# Fitting an antibody to a helix-turn-helix protein

How can an antibody grip a surface where charged side chains, greasy patches and exposed backbone lie side by side? Each calls for a different partner, and burying a polar group without one costs energy. This is the problem posed by a helix-turn-helix domain-containing protein from Lactobacillales.

The target sequence is: MTHSEGLKVLLSDDQLTIISEQLEELFTQGFNEVQAKRDMLNRYMNKKQTCLYLQISNNTLDKWIREEKLPVIRLNGSLRFDRIEIDKWLHQVAKIS

The starting antibody Fv is: VH: QVQLVQSGAEVKKPGASVKVSCKASGYTFTNYFTSWVRQAPGQGLEWMGVILPGGNADYAQKLQGRVTMTTDTSTSTAYMELRSLRSDDTAVYYCARAAPSEPAVWGQGTTVTVSS VL: DIQMTQSPSSLSASVGDRVTITCRASEDIIDFVSWYQQKPGKAPKLLIYAADKLDTGVPSRFSGSGSGTDFTLTISSLQPEDFATYYCQQLYSGGTFGQGTKLEIK

A model of the two together, with the target as the first chain:
Amino acid sequence: MTHSEGLKVLLSDDQLTIISEQLEELFTQGFNEVQAKRDMLNRYMNKKQTCLYLQISNNTLDKWIREEKLPVIRLNGSLRFDRIEIDKWLHQVAKIS
Amino acid sequence: QVQLVQSGAEVKKPGASVKVSCKASGYTFTNYFTSWVRQAPGQGLEWMGVILPGGNADYAQKLQGRVTMTTDTSTSTAYMELRSLRSDDTAVYYCARAAPSEPAVWGQGTTVTVSS
Amino acid sequence: DIQMTQSPSSLSASVGDRVTITCRASEDIIDFVSWYQQKPGKAPKLLIYAADKLDTGVPSRFSGSGSGTDFTLTISSLQPEDFATYYCQQLYSGGTFGQGTKLEIK
């Protein structure tokens, strides 16, 4: 039968520290890549999602588009709201009020 | 130069599927929506749907269940697949760069003919 | 679905004429209207967005107006190259087009 026992390797404390640091770096990089993909998927909201995000009615959203310059995407496609621009707009409105 | 180049003309039988490609160049593909519009011979424009950079799509209610829009970001290409083809799906199919920026840019169109 | 009713469906006019084409939305769409020109065998070309804003390079003889449910495209003095089919599109919910207006030489 083939050898089922693996090679036993003794590592110094310094070598264990290096391996641990390399593993932490790889985990952080993988986590950041997953977060970037998730942010791309959730960036452009539809009208319903925007109402939920802002906790407002459809009529209020329309009023803010018409009267408060809430940023909206309306060129050659479905109505969408860029969360990044909405957050900027929210910050500006909060400073004024 | 901003440009959308579509795949070539297709002839299909009823019940088949068609997948039209739309290759983008001259802009950051992942920053824009791509919409699909079709036009039957002698008829007006019909909006089919839009796909967002993150892969979400909105479809015209009439086509819901028969259409799938996808993207391949590594090749900057949008795809539209229409299934269970009927003779009234005979049309020119256009892709267009949509929101969030202006102006809109259109592909050259892809003729799809469905005949028995 | 929001429906866009475009009128007239066809129109005969002479070079130099003033032409008006209208679209009515089945519900309030604020200013989420675009206007397109299409010549035979060509992709549509954007003229007006957000009801009244000219796209880059569009001649100033084209203008758009309206808000809410009623929208108008106006060509102040027709040129030979303006004979084409014109479409409105609502961008409020989905992307429904009007049925088109064919503008022909008289």

All structures and outcomes here are model predictions, so experiments might show different effects on binding. H: and L: mark the antibody's heavy and light chains, each numbered sequentially, and unprefixed residues belong to the target. Each variant is compared with the reference, the best design so far.

## The heavy-chain loops

What does H:Ala98Ile do in CDR-H3? It is predicted to be helpful, and the variant becomes the reference. Alanine rests against Asn76, whereas isoleucine packs on Leu75 and hydrogen-bonds to Asn76 through its backbone. The larger side chain probably fills the space better, although neighboring contacts also rearrange.

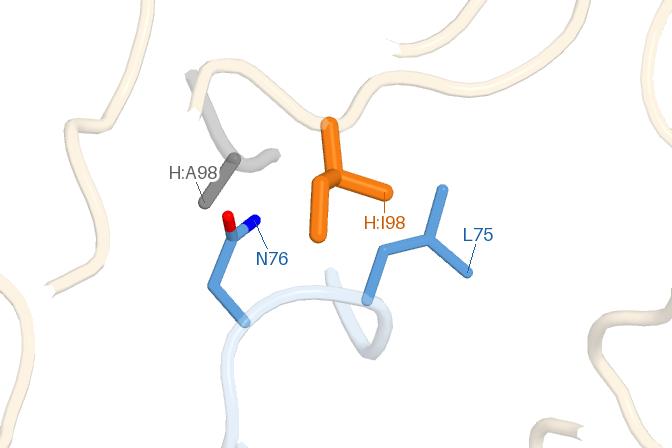
H:Ala98Ile beside Leu75 and Asn76, with the old binder overlaid on the new pose, the old side chain gray, the new orange and target residues blue. In every panel, a dashed line is a polar contact in that particular model; the text goes by what most predictions agree on, which may be fewer bonds.

How does H:Asp58His fare in CDR-H2? The calculation strongly disfavors it. Aspartate forms a salt bridge with Arg80 and a hydrogen bond with Ser78. The variant cannot be placed reliably, but bulkier, mostly neutral histidine seems a poor partner for arginine.

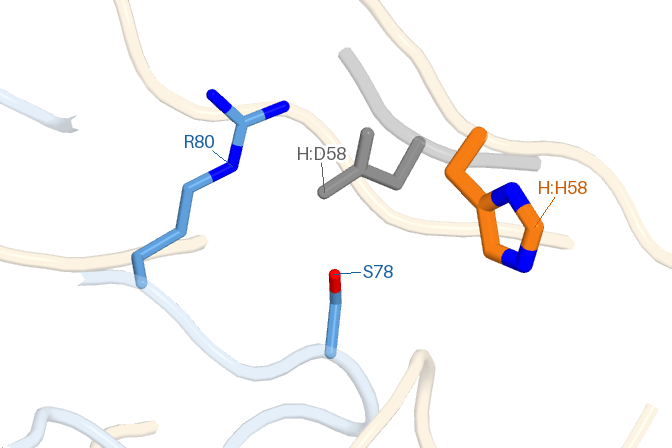
H:Asp58His near Ser78 and Arg80, overlaid on the reference pose.

## The light chain facing Arg74 and Leu75

What follows from pairing L:Phe32Leu with L:Tyr49Leu? The variant is far inferior by the score, and its position is uncertain. In the reference, L:Phe32 covers Ile65, Val72, Arg74 and Leu79, while L:Tyr49 leans on Leu75. Leucine may lack the breadth of these rings, though neither swap can be blamed individually.

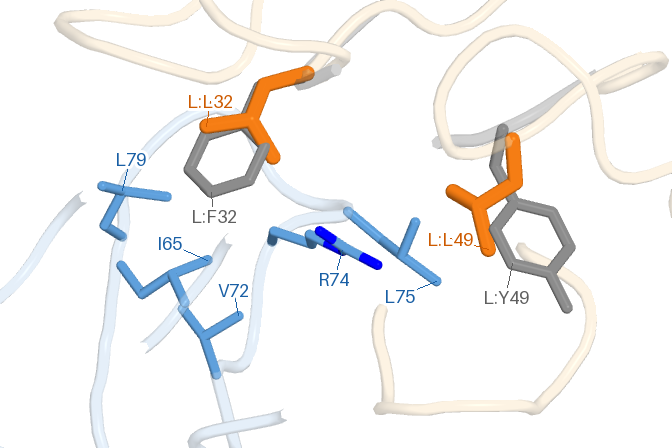
L:Phe32Leu and L:Tyr49Leu on the reference pose, with Ile65, Val72, Arg74, Leu75 and Leu79.

And what of L:Asp31Val in CDR-L1? It is expected to reduce affinity. No dependable pose emerges, but valine cannot reproduce aspartate's salt bridge with Arg74, a plausible cause.

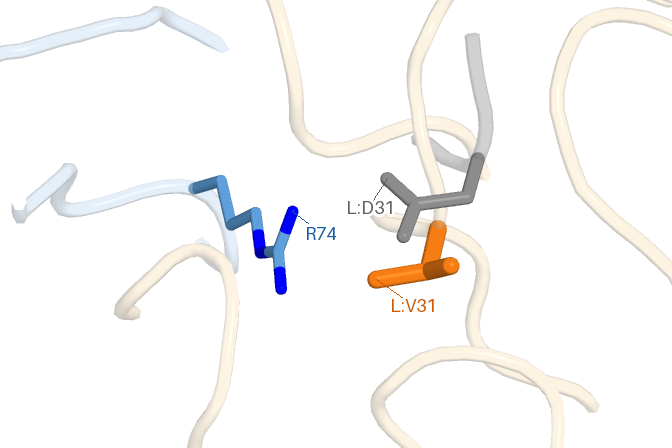
L:Asp31Val beside Arg74, overlaid on the reference pose.

What happens with H:Pro53Ser, L:Asp31Glu and L:Ser93Gly together? They are predicted to be harmful and leave the binding geometry unresolved. Glutamate keeps the charge facing Arg74 but reaches farther, serine replaces a proline that packs on Tyr44, and L:Ser93 has no stable contact to lose. Any of the three could contribute.

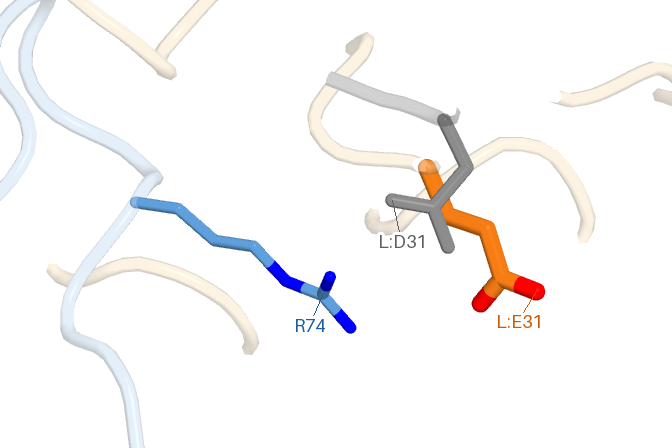
L:Asp31Glu beside Arg74, overlaid on the reference pose.

How does the framework swap L:Tyr49Arg compare? It is heavily disfavored by the calculation, with no trustworthy arrangement to inspect. Arginine may suit Leu75 poorly, as it puts a charge where an aromatic ring meets a hydrocarbon side chain.

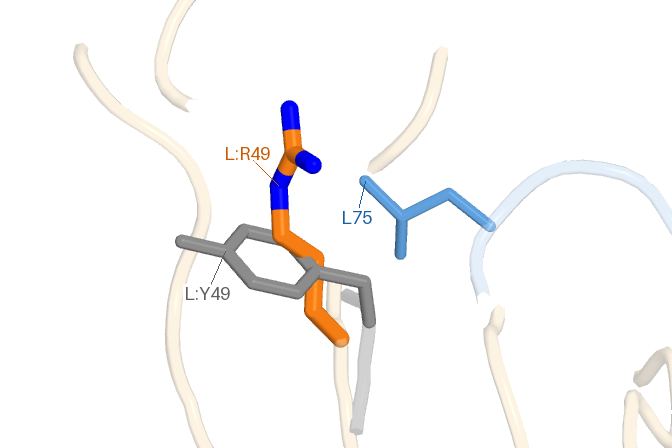
L:Tyr49Arg beside Leu75, overlaid on the reference pose.

## The turn at Asn76 and its flanks

What does L:Leu91Asp bring to CDR-L3? The variant is superior by the score and takes over as the reference. Leucine packs along Arg74 through Gly77. Aspartate instead hydrogen-bonds to the Gly77 backbone, while its own backbone pairs with that of Ser78. This exposed turn appears to welcome a hydrogen-bond acceptor.

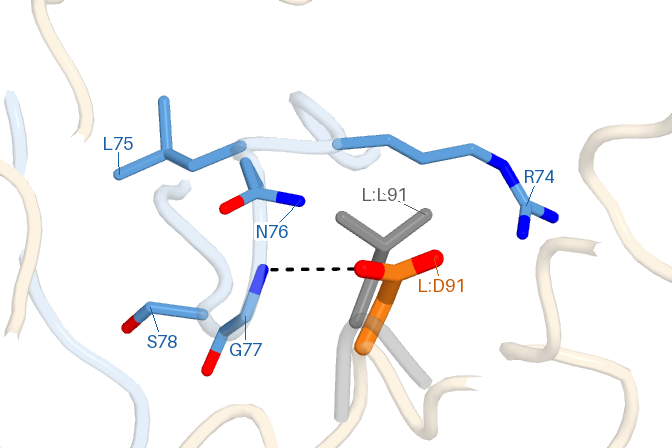
L:Leu91Asp with Arg74, Leu75, Asn76, Gly77 and Ser78.

Where do H:Ala99Thr and L:Ile30Leu lead? Together they are expected to enhance affinity, and both are carried forward. Residue L:30 still touches Asp62, Ile65 and Arg66, while H:99 has no persistent contact before or after. H:Leu52 newly meets Leu75, but the contacts do not clearly explain the gain.

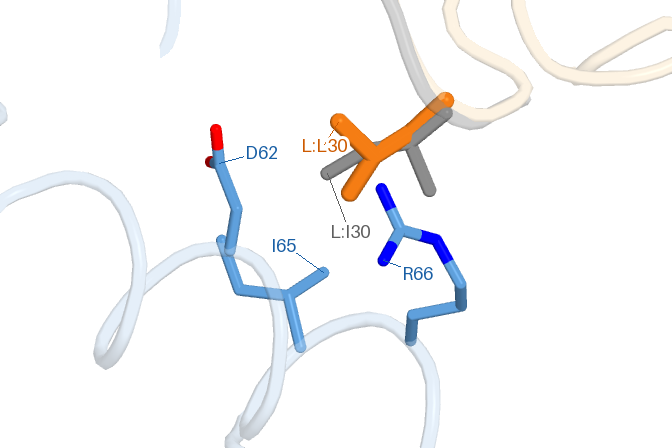
L:Ile30Leu with Asp62, Ile65 and Arg66.

What if H:Ile98Ala accompanies L:Asp91Ser? The pair is predicted to be very harmful, and the complex is poorly defined. Alanine offers less bulk against Asn76, and short, neutral serine may miss aspartate's bond to Gly77. Their separate costs are unknown.

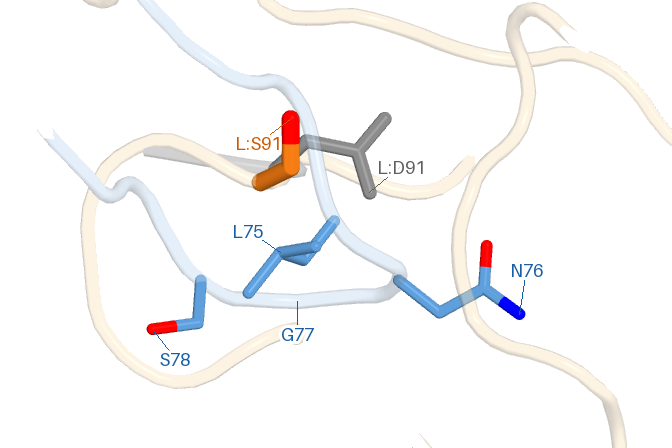
L:Asp91Ser with Leu75, Asn76, Gly77 and Ser78.

How does H:Leu52Asn perform? It is inferior by the score. Leucine's packing on Leu75 gives way to hydrogen bonds with Arg80 and the Tyr44 backbone. Meanwhile H:Phe33 leaves Leu75 and Asn76 for Tyr44, Ile73 and Arg80. The new bonds may not repay the packing lost at the turn.

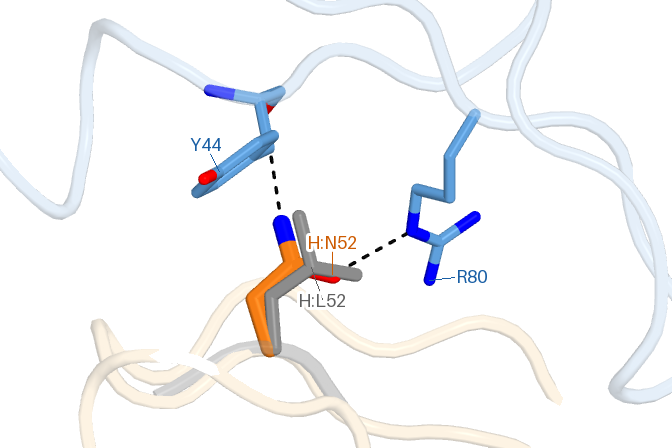
H:Leu52Asn near Tyr44 and Arg80, with the old binder overlaid on the new pose.

What about L:Gly95Ser in CDR-L3? This swap is expected to reduce affinity sharply. Glycine pairs backbone to backbone with Gly77. Although the variant's placement is doubtful, even a small side chain could crowd that approach or alter the loop's shape.

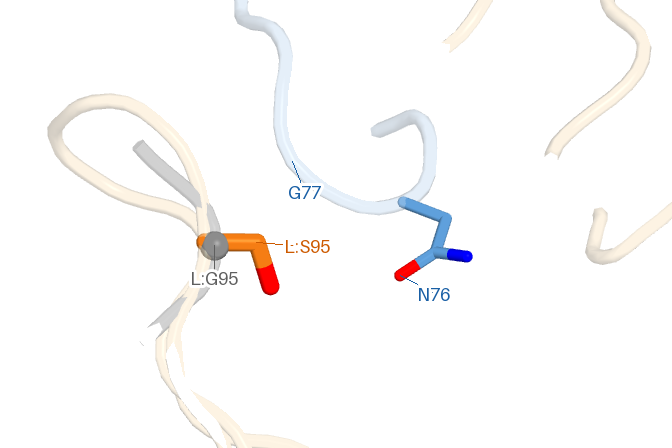
L:Gly95Ser near Asn76 and Gly77.

What results from combining H:Leu52Asn, H:Pro100Met and H:Ser101Asn? The calculation favors the trio, which gives the new reference. H:Asn52 again trades Leu75 for bonds to Tyr44 and Arg80. Proline at H:100 only grazes Arg74, whereas methionine packs against it and forms a backbone hydrogen bond, perhaps using the NH that proline lacks. H:101 makes no lasting contact either way. Since H:Leu52Asn alone is disfavored, the gain seems to need one or both companions.

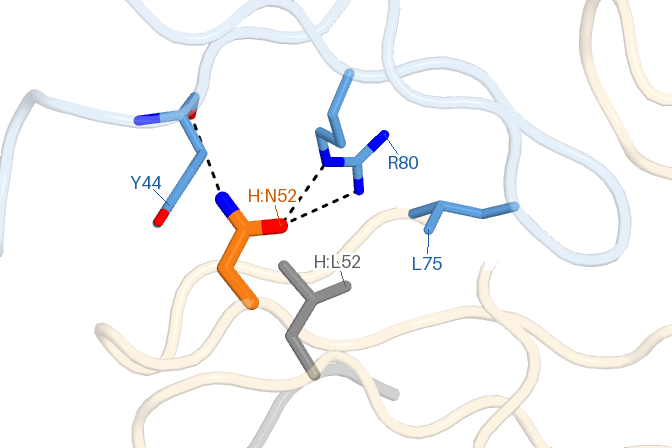
H:Leu52Asn with Tyr44, Leu75 and Arg80.

## Across the interface, from Met40 to Arg80

Does H:Thr30Ile matter in CDR-H1? It is predicted to be harmless but no help, so the reference stands. Isoleucine turns a glancing contact with Met40 into hydrophobic packing, while L:Leu30 loses touch with Arg66, possibly offsetting it.

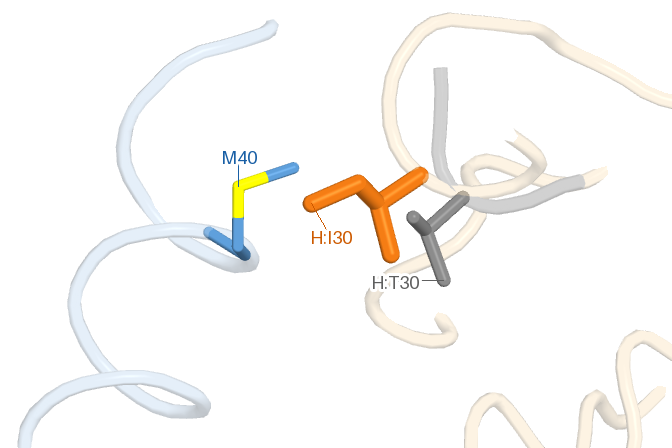
H:Thr30Ile beside Met40.

What does H:Asn52Asp change? The variant is inferior by the score. Despite its negative charge, aspartate forms no salt bridge with Arg80 and merely brushes Tyr44, losing both of asparagine's hydrogen bonds. In this setting, the amide's ability to donate a hydrogen bond may matter more than charge.

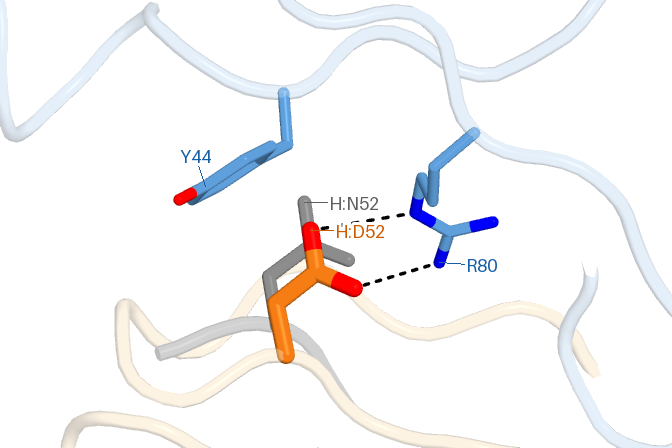
H:Asn52Asp near Tyr44 and Arg80.

How about L:Ser93Glu? The score is essentially unchanged, and the swap is not kept. Both residues only skim Gly77, so the added charge apparently finds little to interact with.

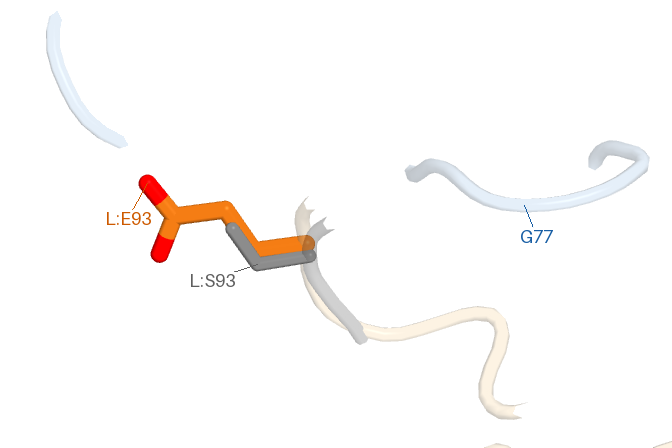
L:Ser93Glu near Gly77.

What comes of L:Asp28Tyr with L:Leu30Arg? The calculation disfavors the pair. Tyrosine replaces a salt bridge to Arg66 with packing. Arginine gives up leucine's contact with Asp62, reaches Glu68 and bonds to the Ile65 backbone, but also sits near positively charged Arg74. Lost attraction and added repulsion could both contribute.

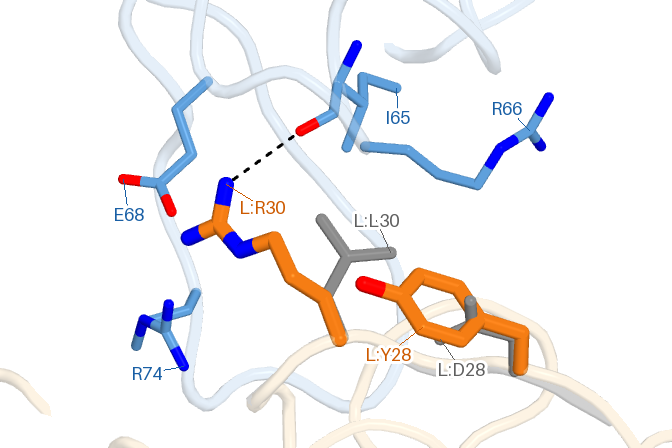
L:Asp28Tyr and L:Leu30Arg with Ile65, Arg66, Glu68 and Arg74, the old binder overlaid on the new pose.

And H:Gly54Asp alongside L:Ser93Glu? They are expected to reduce affinity. Residue H:54 shifts from faint contacts with Met40 and Leu41 to equally faint ones with Asn42, Arg43 and Tyr44, and CDR-H3 loses its backbone bonds to Arg74 and Asn76. L:Ser93Glu is neutral alone and still only skims Gly77, making the glycine swap the likelier cause.

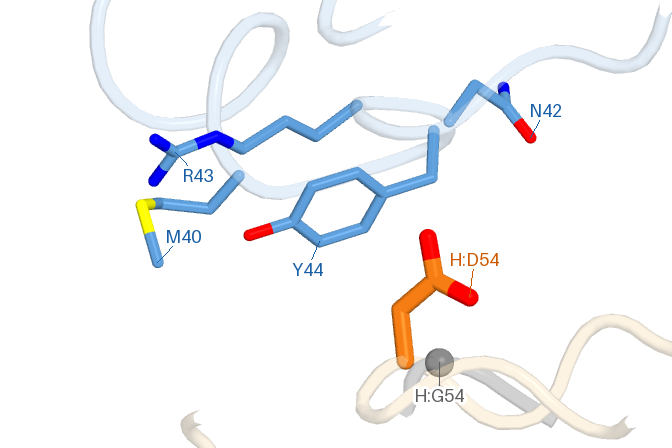
H:Gly54Asp with Met40, Asn42, Arg43 and Tyr44.

What is the effect of H:Asn52Leu, H:Ile98Ala and L:Asp91Leu together? The variant is far inferior by the score and yields no credible pose. Restoring these starting residues removes polar partners for Tyr44, Arg80 and Gly77, along with bulk against Asn76, though their shares cannot be separated.

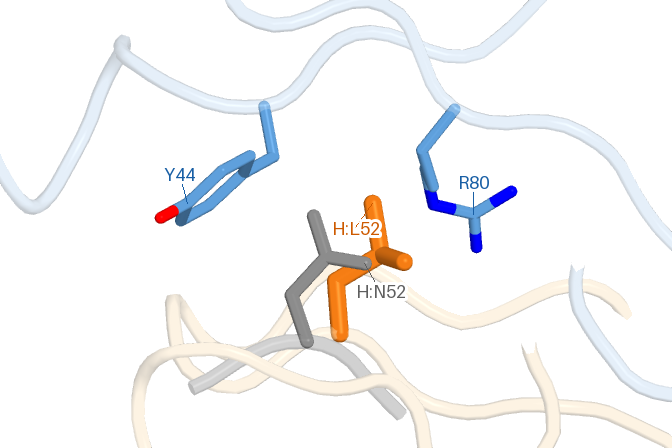
H:Asn52Leu near Tyr44 and Arg80, overlaid on the reference pose.

## The interface as a whole

The best design carries H:Leu52Asn, H:Ala98Ile, H:Ala99Thr, H:Pro100Met, H:Ser101Asn, L:Ile30Leu and L:Leu91Asp. It is far superior to the start by the score, and its interface is predicted with confidence.

Its sequence is: VH: QVQLVQSGAEVKKPGASVKVSCKASGYTFTNYFTSWVRQAPGQGLEWMGVINPGGNADYAQKLQGRVTMTTDTSTSTAYMELRSLRSDDTAVYYCARITMNEPAVWGQGTTVTVSS VL: DIQMTQSPSSLSASVGDRVTITCRASEDILDFVSWYQQKPGKAPKLLIYAADKLDTGVPSRFSGSGSGTDFTLTISSLQPEDFATYYCQQDYSGGTFGQGTKLEIK

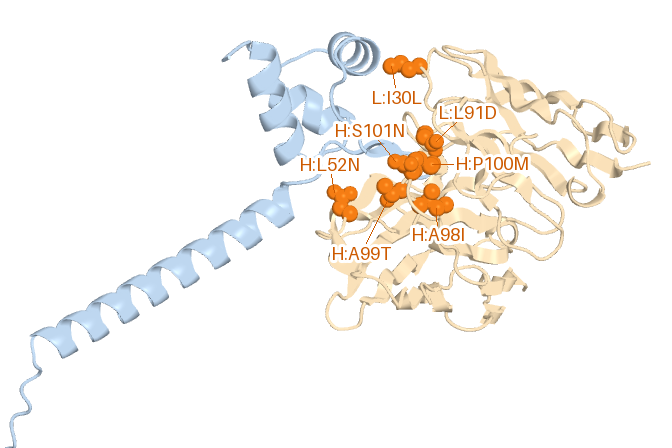
The whole final complex, with the target pale blue, the binder pale orange and side chains that differ from the start as orange spheres.

The predictions favor a binder that surrounds the Arg74 to Ser78 turn with hydrogen bonds and close packing. That means an acceptor at L:Asp91, hydrophobic bulk at H:Ile98 and no side chain at L:Gly95, with H:Ser35, H:Trp47, L:Tyr36 and L:Gln89 bonding to Asn76. The amide of H:Asn52 is favored only in company with H:Met100 and H:Asn101.

Around this center, the calculations favor aspartates facing arginines: H:Asp58 with Arg80, L:Asp31 with Arg74 and, less directly tested, L:Asp28 with Arg66. Aromatic rings at H:Phe33 and L:Phe32 cover nonpolar surface, while L:Tyr92 bonds to Lys47, Asn58 and Asp62. L:Tyr49 also seems worth keeping, despite having no steady contact in the final model.

The predictions argue against removing those salt bridges, placing positive charge near Arg74, crowding Gly77, or putting aspartate at H:52 or, probably, H:54.